The target is bacterial 2-C-methyl-D-erythritol 2,4-cyclodiphosphate synthase.

Target sequence: MSTRVGTGFDLHRLVEGRPCILGGVELPHPSGPAGHSDGDAVLHAVADALLGAAGLDDLGTLFPDTDERWRGADSRALLTEVVRRVGAAGWRPINVDVVIATEGPRIAPHRAAMRAKMAELLGLAVDAVNVKGKSLEGLGALAGGSGVAVQAVCLLER

Starting minibinder sequence: GGPLISERQYERALRKAIQISEENVDDPEFSPSLMIVFLMWVRMQAMLYGDTETAQAAQDAIEEVKKTGKHREGLKKLLEQMLKALKEILARQ

Co-folded model of the target and the binder:
Amino acid sequence: MSTRVGTGFDLHRLVEGRPCILGGVELPHPSGPAGHSDGDAVLHAVADALLGAAGLDDLGTLFPDTDERWRGADSRALLTEVVRRVGAAGWRPINVDVVIATEGPRIAPHRAAMRAKMAELLGLAVDAVNVKGKSLEGLGALAGGSGVAVQAVCLLER
Amino acid sequence: GGPLISERQYERALRKAIQISEENVDDPEFSPSLMIVFLMWVRMQAMLYGDTETAQAAQDAIEEVKKTGKHREGLKKLLEQMLKALKEILARQ
């Protein structure tokens, strides 16, 4: 029995008029993450954590913008493929813990939906997936901010 | 003891940090609060690996944002240091 911890991080600006999709769930908010994909910083950070723990290449290497199969793909499809590759390398996800730092959408009302969606994508029980929102207003004089930062941690075993 | 994270894990962190830095270095409207969160994450990864020069560059960038609310110059210096660190890792492979 072997276990490994992985960490992931992602950060996106929020852009007026883009859909706000986080954790595979669309949130009612006037702005959403920038990027070539749907910009789902939560699923990206989780994917990054899984790949890191499994010792596989990063998202940009595995899913380059120049590969037409993945160009414009939604982040749920990307995470599904990451889980498949992690499994092919002999690793199984055990749990995932996520912190979402943003002054944009409120996270708390959407926690349950995000946990359910991510659990489905990861093949985990819902209680093995946690999602927390953190306010950035504690930086007061530096407040401002139309972005989202996400840190994810995962445990793998084989 | 040695590093608390592997070279491959640190290489991944550097590539992500470089990507984020390149995307945002010239955006003066990016939230100072979120920039500090990012920079603290970079500093932590560098410390866990033992890359003291990158950790210091990240700390210098944090101090600049706290002092001025601006990130451009500190983030540019951090980006240069991270590219140097990445090159050194790749040269050993």
């Amino acid at each position: 029995m072997s276990t490994r911890v992985g960490t992931g991080f992602d950060l996106h600006r929020l852009v007026e008029g883009r859909p706000c999709i986080l954790g595979g769930v669309e949130l009612p908010h006037p702005s959403g993450p920038a990027g070539h994909s749907d910009g789902d910083a939560v699923l990206h950070a989780v994917a990054d954590a899984l790949l890191g723990a499994a010792g596989l290449d990063d998202l940009g290497t595995l899913f380059p913008d120049t590969d037409e199969r993945w160009r414009g793909a939604d982040s749920r499809a990307l995470l599904t493929e990451v889980v498949r590759r992690v499994g092919a390398a002999g690793w199984r996800p055990i749990n995932v813990d996520v912190v979402i730092a943003t002054e944009g959408p409120r996270i708390a009302p959407h926690r349950a939906a995000m946990r359910a969606k991510m659990a489905e994508l990861l093949g985990l029980a819902v209680d093995a997936v946690n999602v927390k929102g953190k306010s950035l207003e504690g930086l007061g004089a530096l407040a401002g901010g139309s972005g989202v930062a996400v840190q994810a941690v995962c445990l793998l075993e084989r | 003891g040695g590093p608390l994270i592997s070279e491959r894990q640190y290489e991944r962190a550097l590539r992500k940090a470089i990507q984020i830095s390149e995307e945002n270095v010239d955006d003066p409207e990016f939230s100072p609060s979120l920039m500090i969160v990012f920079l603290m994450w970079v500093r932590m990864q560098a410390m866990l690996y033992g890359d003291t020069e990158t950790a210091q560059a990240a700390q210098d960038a944090i101090e600049e944002v706290k002092k001025t609310g601006k990130h451009r110059e500190g983030l540019k210096k951090l980006l240069e240091q991270m590219l140097k660190a990445l090159k050194e890792i790749l040269a050993r492979q």

Every structure and outcome below is a computed view of the interface, not a laboratory measurement.

After the mutations R15L and Q45N, the binder is predicted to show about the same affinity as the starting design, which remains the parent sequence. In helix 1, R15 grazes target D58, whereas leucine finds no steady partner. In helix 2, N45 turns a marginal contact with target T7 into a hydrogen bond, and binder M44 also settles against T7, without evident net benefit.

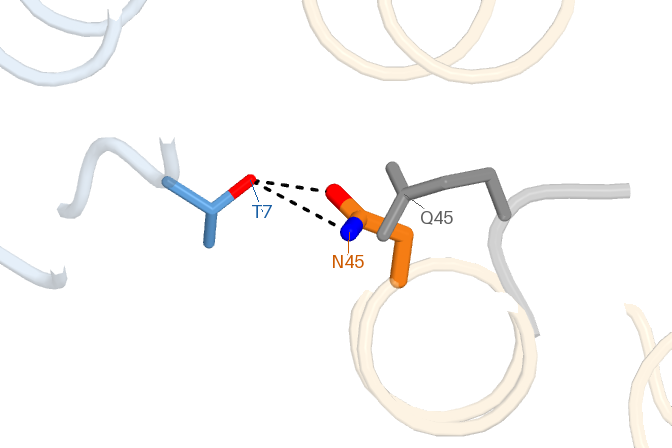
Q45N beside target T7, with the old side chain in gray, the new one in orange and the target in blue. Each close-up shows one of several predicted models, with close polar atoms joined by dashes; the text counts only contacts that most of the models share.

The A13M and Q45M variant roughly keeps its predicted affinity and is not carried forward. Position 13 in helix 1 has no steady target contact with either side chain, and M45 only brushes target T7, as glutamine does.

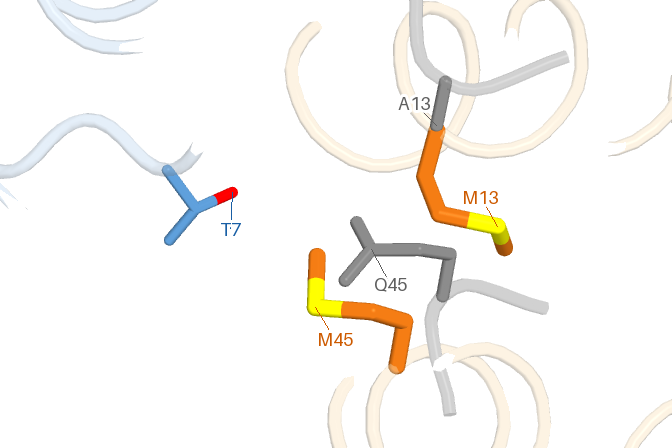
Q45M and A13M, shown with target T7.

The modelled interaction of the S33D variant loses strength against the parent sequence. Near the start of helix 2, S33 rests on target L136 and L139 and hydrogen-bonds to the backbone of L142. The variant cannot be placed reliably, but a charge is plausibly costly to bury among these leucines, close to the acidic target E103.

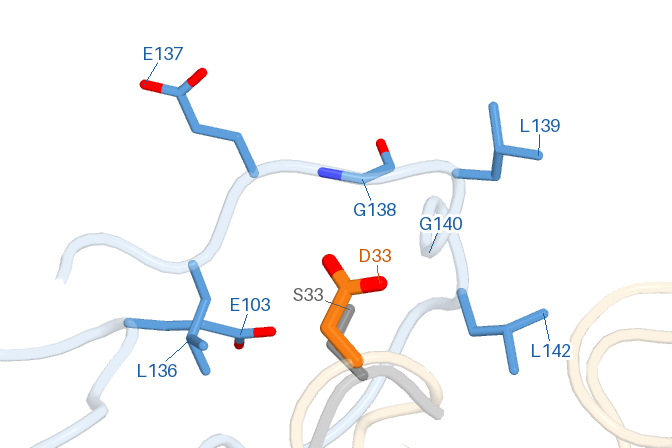
S33D with target E103, L136, L139 and L142.

Compared with the parent sequence, the I20F and V65W variant ranks lower for predicted binding. In the parent, I20 of helix 1 lies against target F9, and V65 of helix 3 just reaches target L142. The larger aromatic rings may crowd the interface, but no dependable bound arrangement emerges, and neither mutation can be blamed alone.

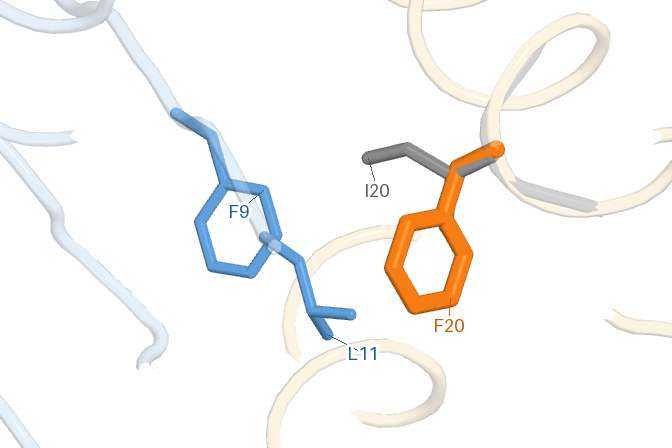
I20F laid onto the parent's pose, with target F9 and L11.

With R8H, predicted affinity is essentially flat, and the parent sequence stands. In helix 1, R8 forms a salt bridge with target D57 and a hydrogen bond to the backbone of target G55. Histidine keeps only the packing against G55, suggesting that those polar contacts contribute little.

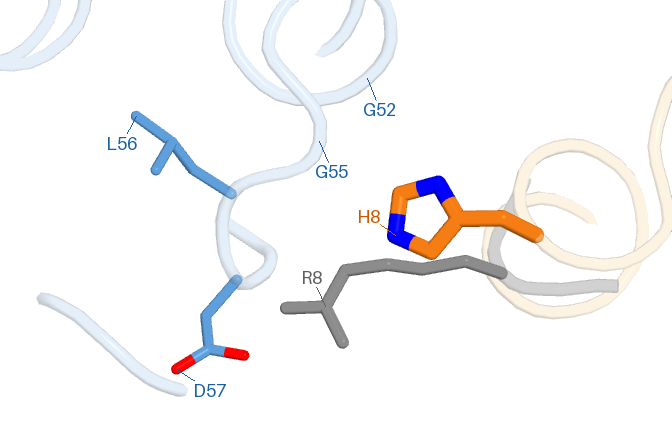
R8H with target G52, G55, L56 and D57.

Judged against the parent sequence, L34I confers improved predicted binding and is carried forward. L34 in helix 2 touches target L136 and G147; isoleucine keeps these and adds L11, A101, T102 and V148. Branching closer to the backbone apparently fits this largely nonpolar pocket better. Nearby, binder F30, S31 and I36 gain contacts with target H12, S146 and L142, respectively, while binder Q9 loses its hydrogen bond to target V5.

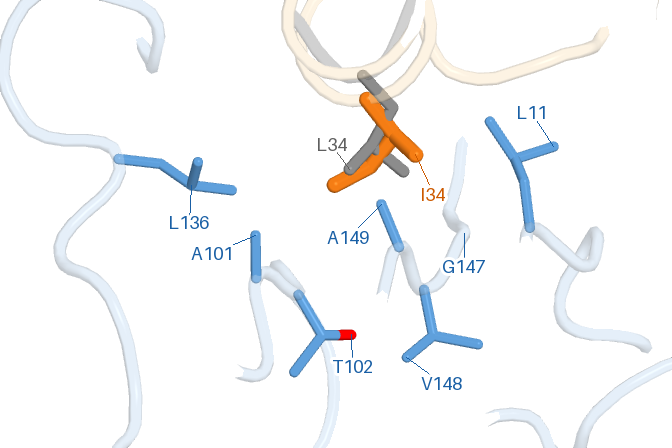
L34I among target L11, A101, T102, L136 and G147 to A149.

After F30M, the binder is expected to gain affinity, and this variant becomes the parent sequence. In the loop before helix 2, methionine retains the ring's contacts with target L11 and R13 but gives up H12. Binder E29 and S31 both gain backbone-to-backbone hydrogen bonds with target S146, so the flexible side chain may let the loop seat more closely.

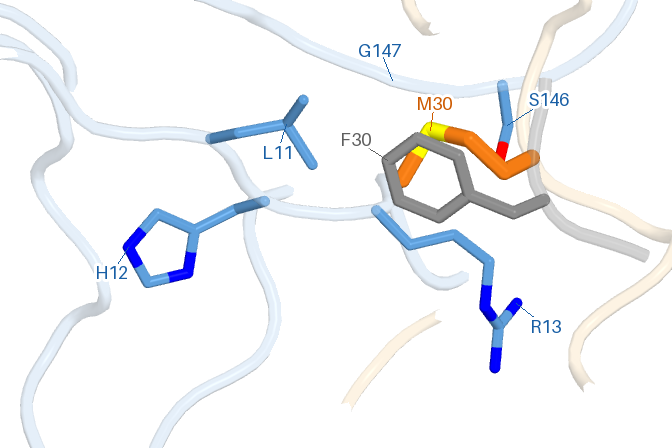
F30M with target L11, H12, R13, S146 and G147.

The R12Y and S31H variant loses a great deal of predicted affinity. In helix 1, tyrosine preserves the hydrogen bonds from R12 to the backbone of target L56 and D57, but cannot replace its salt bridge with D48. In the loop, H31 gives up the hydrogen bonds that serine makes to target E103 and S146, and engages target L142 to G144. Either change could account for the loss.

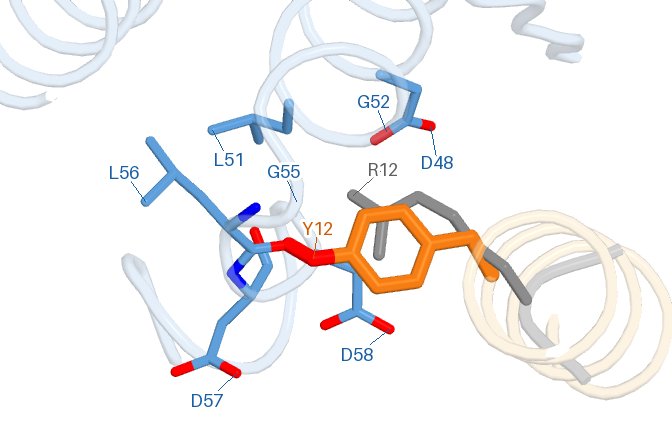
R12Y with target D48, L51, G52 and G55 to D58.

The interaction made by the S31T variant is predicted to be weaker than the parent's. Threonine still lies against target G144 to S146, but the hydrogen bonds to target E103, G144 and S146 disappear, as does the one from binder E29 to S146. Since the hydroxyl is retained, the added methyl group probably disturbs a close fit.

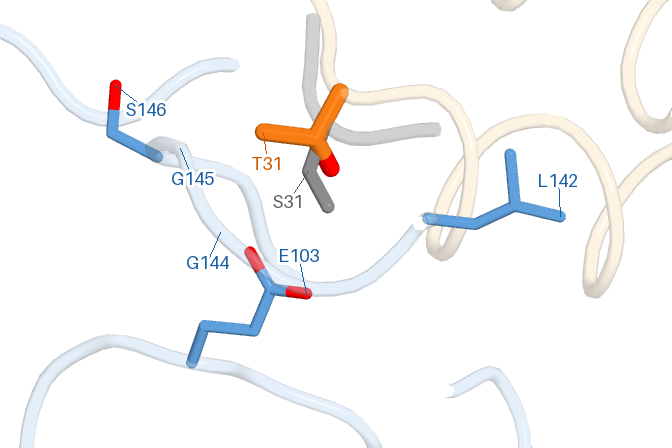
S31T with target E103, L142 and G144 to S146.

Set against the parent sequence, the S31K variant ranks far lower for predicted binding. Lysine forms a salt bridge with target E103 but abandons target G144 to S146, and binder E29 again loses its backbone hydrogen bond. A favorable charge pair seems a poor exchange for close contact between the loops.

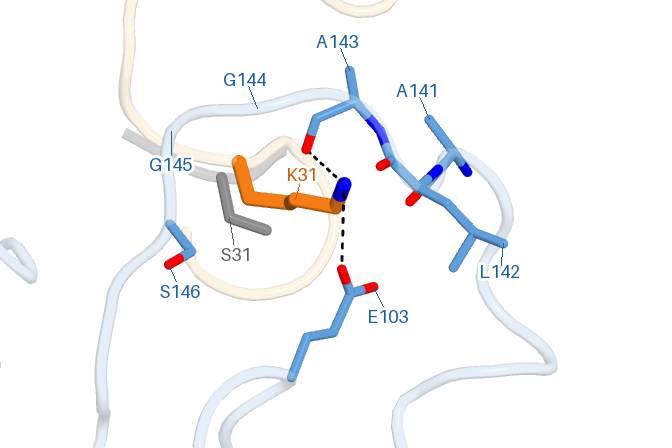
S31K with target E103 and A141 to S146.

With S33A and M44A together, predicted affinity rises, and both helix 2 mutations enter the parent sequence. At this stage S33 hydrogen-bonds to target E103 and touches L139 and L142, whereas alanine keeps only L139. M44 skims target Q151, and A44 has no steady partner. The contacts do not explain the gain, although alanine generally favors helices and may suit the leucines around position 33.

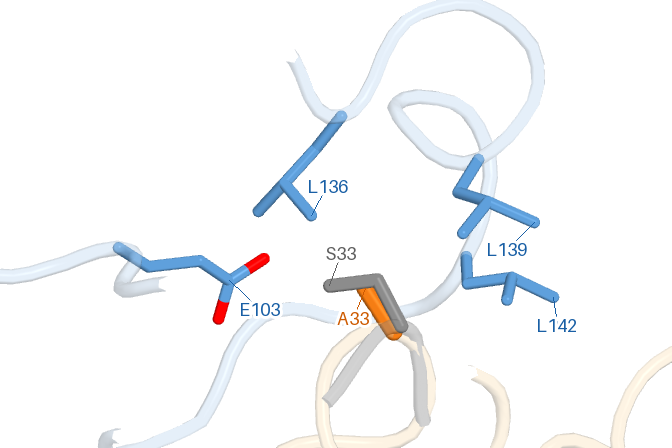
S33A with target E103, L136, L139 and L142.

Relative to the new parent, S31H with W41V confers greatly diminished predicted binding. H31 keeps the backbone hydrogen bond to target S146 but only presses against E103, to which serine hydrogen-bonds. In helix 2, V41 still touches target F9, though valine offers much less surface than tryptophan. Crowding in the loop and poorer cover of F9 are both plausible causes.

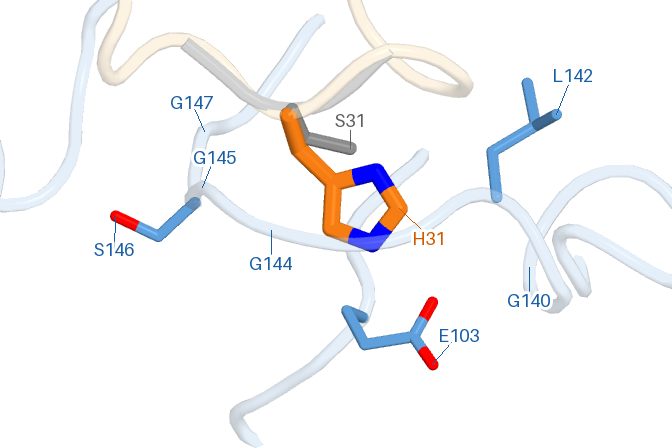
S31H with target E103, L142 and G144 to G147.

After R8K and N24E, the binder is predicted to be about level in affinity with the parent sequence, which is retained. Both sites lie in helix 1. Position 8 now only grazes target G55 with either side chain. E24 sits more firmly against target L11 than asparagine does, while binder D27 and I34 lose contact with target R13 and V148, respectively.

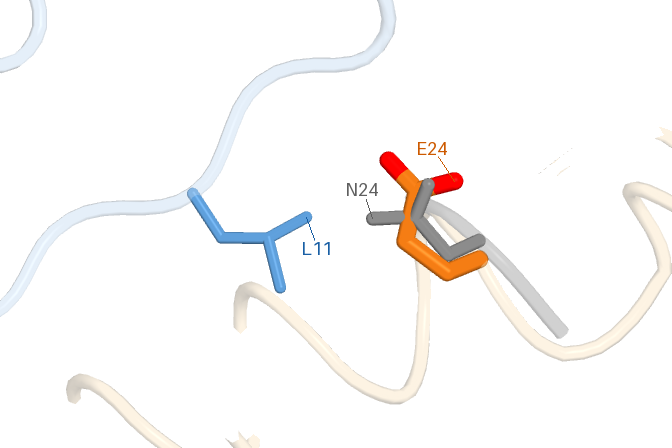
N24E beside target L11.

The K77R variant approximately keeps its computed affinity and is not adopted. This helix 4 position has no steady contact with the target before or after, and the mutation conserves its positive charge.

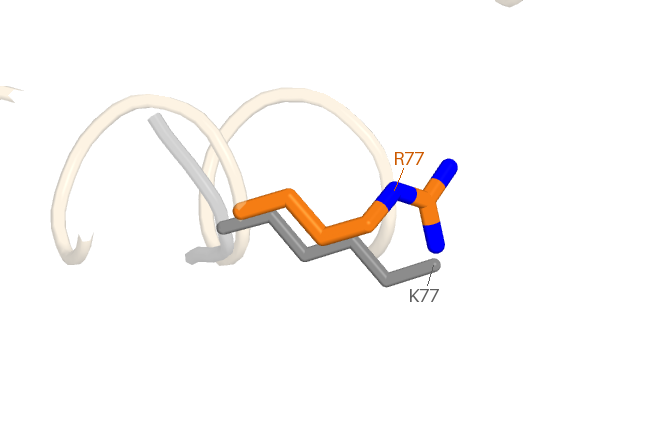
K77R, with no target residue close enough to be drawn.

The modelled interaction of the M30F and W41Y variant loses strength against the parent sequence. F30 regains target H12, Y41 stays against target F9, and binder D27 loses contact with target R13. The result agrees with the earlier preference for methionine at position 30, although the smaller ring at position 41 may also contribute.

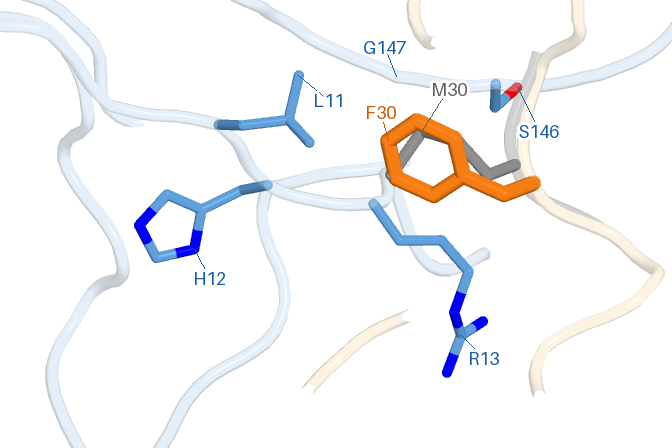
M30F with target L11, H12, R13, S146 and G147.

Benchmarked against the parent sequence, the S31P and L48A variant ranks higher for predicted binding, and both mutations are kept. Proline gives up the hydrogen bonds of serine to target E103 and S146 and lies along G145 to G147. Binder A33 shifts from target L139 to L136, and binder I34 exchanges target A101 for A149. The compact, rigid ring may hold the loop in a suitable shape. Position 48 in helix 2 has no steady target contact in either form, but an indirect contribution cannot be excluded.

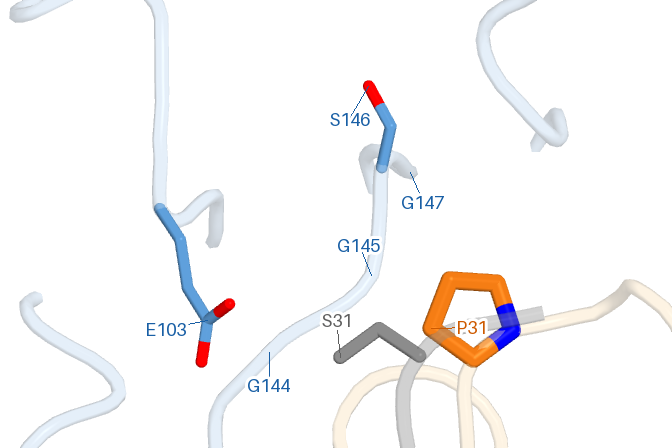
S31P with target E103 and G144 to G147.

With V37N, predicted affinity falls, and the parent sequence stands. In helix 2, valine rests on target A101 and A149, while asparagine reaches only A149. The salt bridge between binder K16 and target D10 is also lost. A polar amide is probably ill suited to this patch of methyl groups.

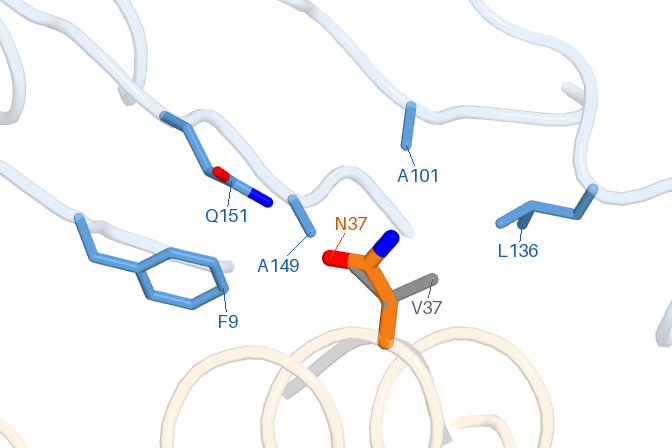
V37N with target F9, A101, L136, A149 and Q151.

The best design overall carries F30M, S31P, S33A, L34I, M44A and L48A. It ranks far above the starting design for predicted binding, and its interface is modelled with confidence.

Final sequence: GGPLISERQYERALRKAIQISEENVDDPEMPPAIMIVFLMWVRAQAMAYGDTETAQAAQDAIEEVKKTGKHREGLKKLLEQMLKALKEILARQ

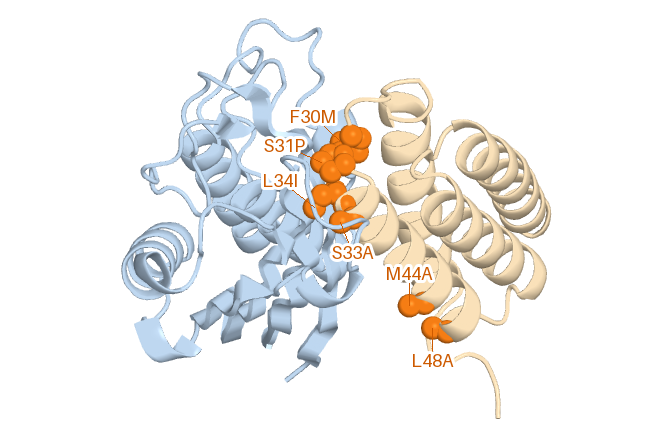
The final complex, with the target in pale blue, the binder in pale orange and the side chains that differ from the start as orange spheres.

Against this target, the predictions favor a closely fitting, mostly nonpolar surface built from the binder's loop and helix 2. Methionine is preferred to phenylalanine at position 30, against target L11 to R13, and a compact residue suits position 31, against target G145 to G147. Proline there and alanine at position 33 belong to the best design, though neither is tested alone. Branched hydrophobic side chains are favored in the pocket, with I34 against target L11 and L136, and V37 against target A101 and A149. Binder I20, F38 and W41 cover target F9, while binder K16 pairs with target D10 and binder R12 holds the backbone of target L56.

The predictions disfavor threonine or lysine at position 31, aspartate at 33 and asparagine at 37. Histidine at 31, tyrosine at 12, smaller residues at 41 and aromatics at 20 and 65 also warrant caution, though that evidence comes only from paired mutations. The changes tried at binder positions 8, 13, 15, 24, 45 and 77 leave predicted binding much as it is.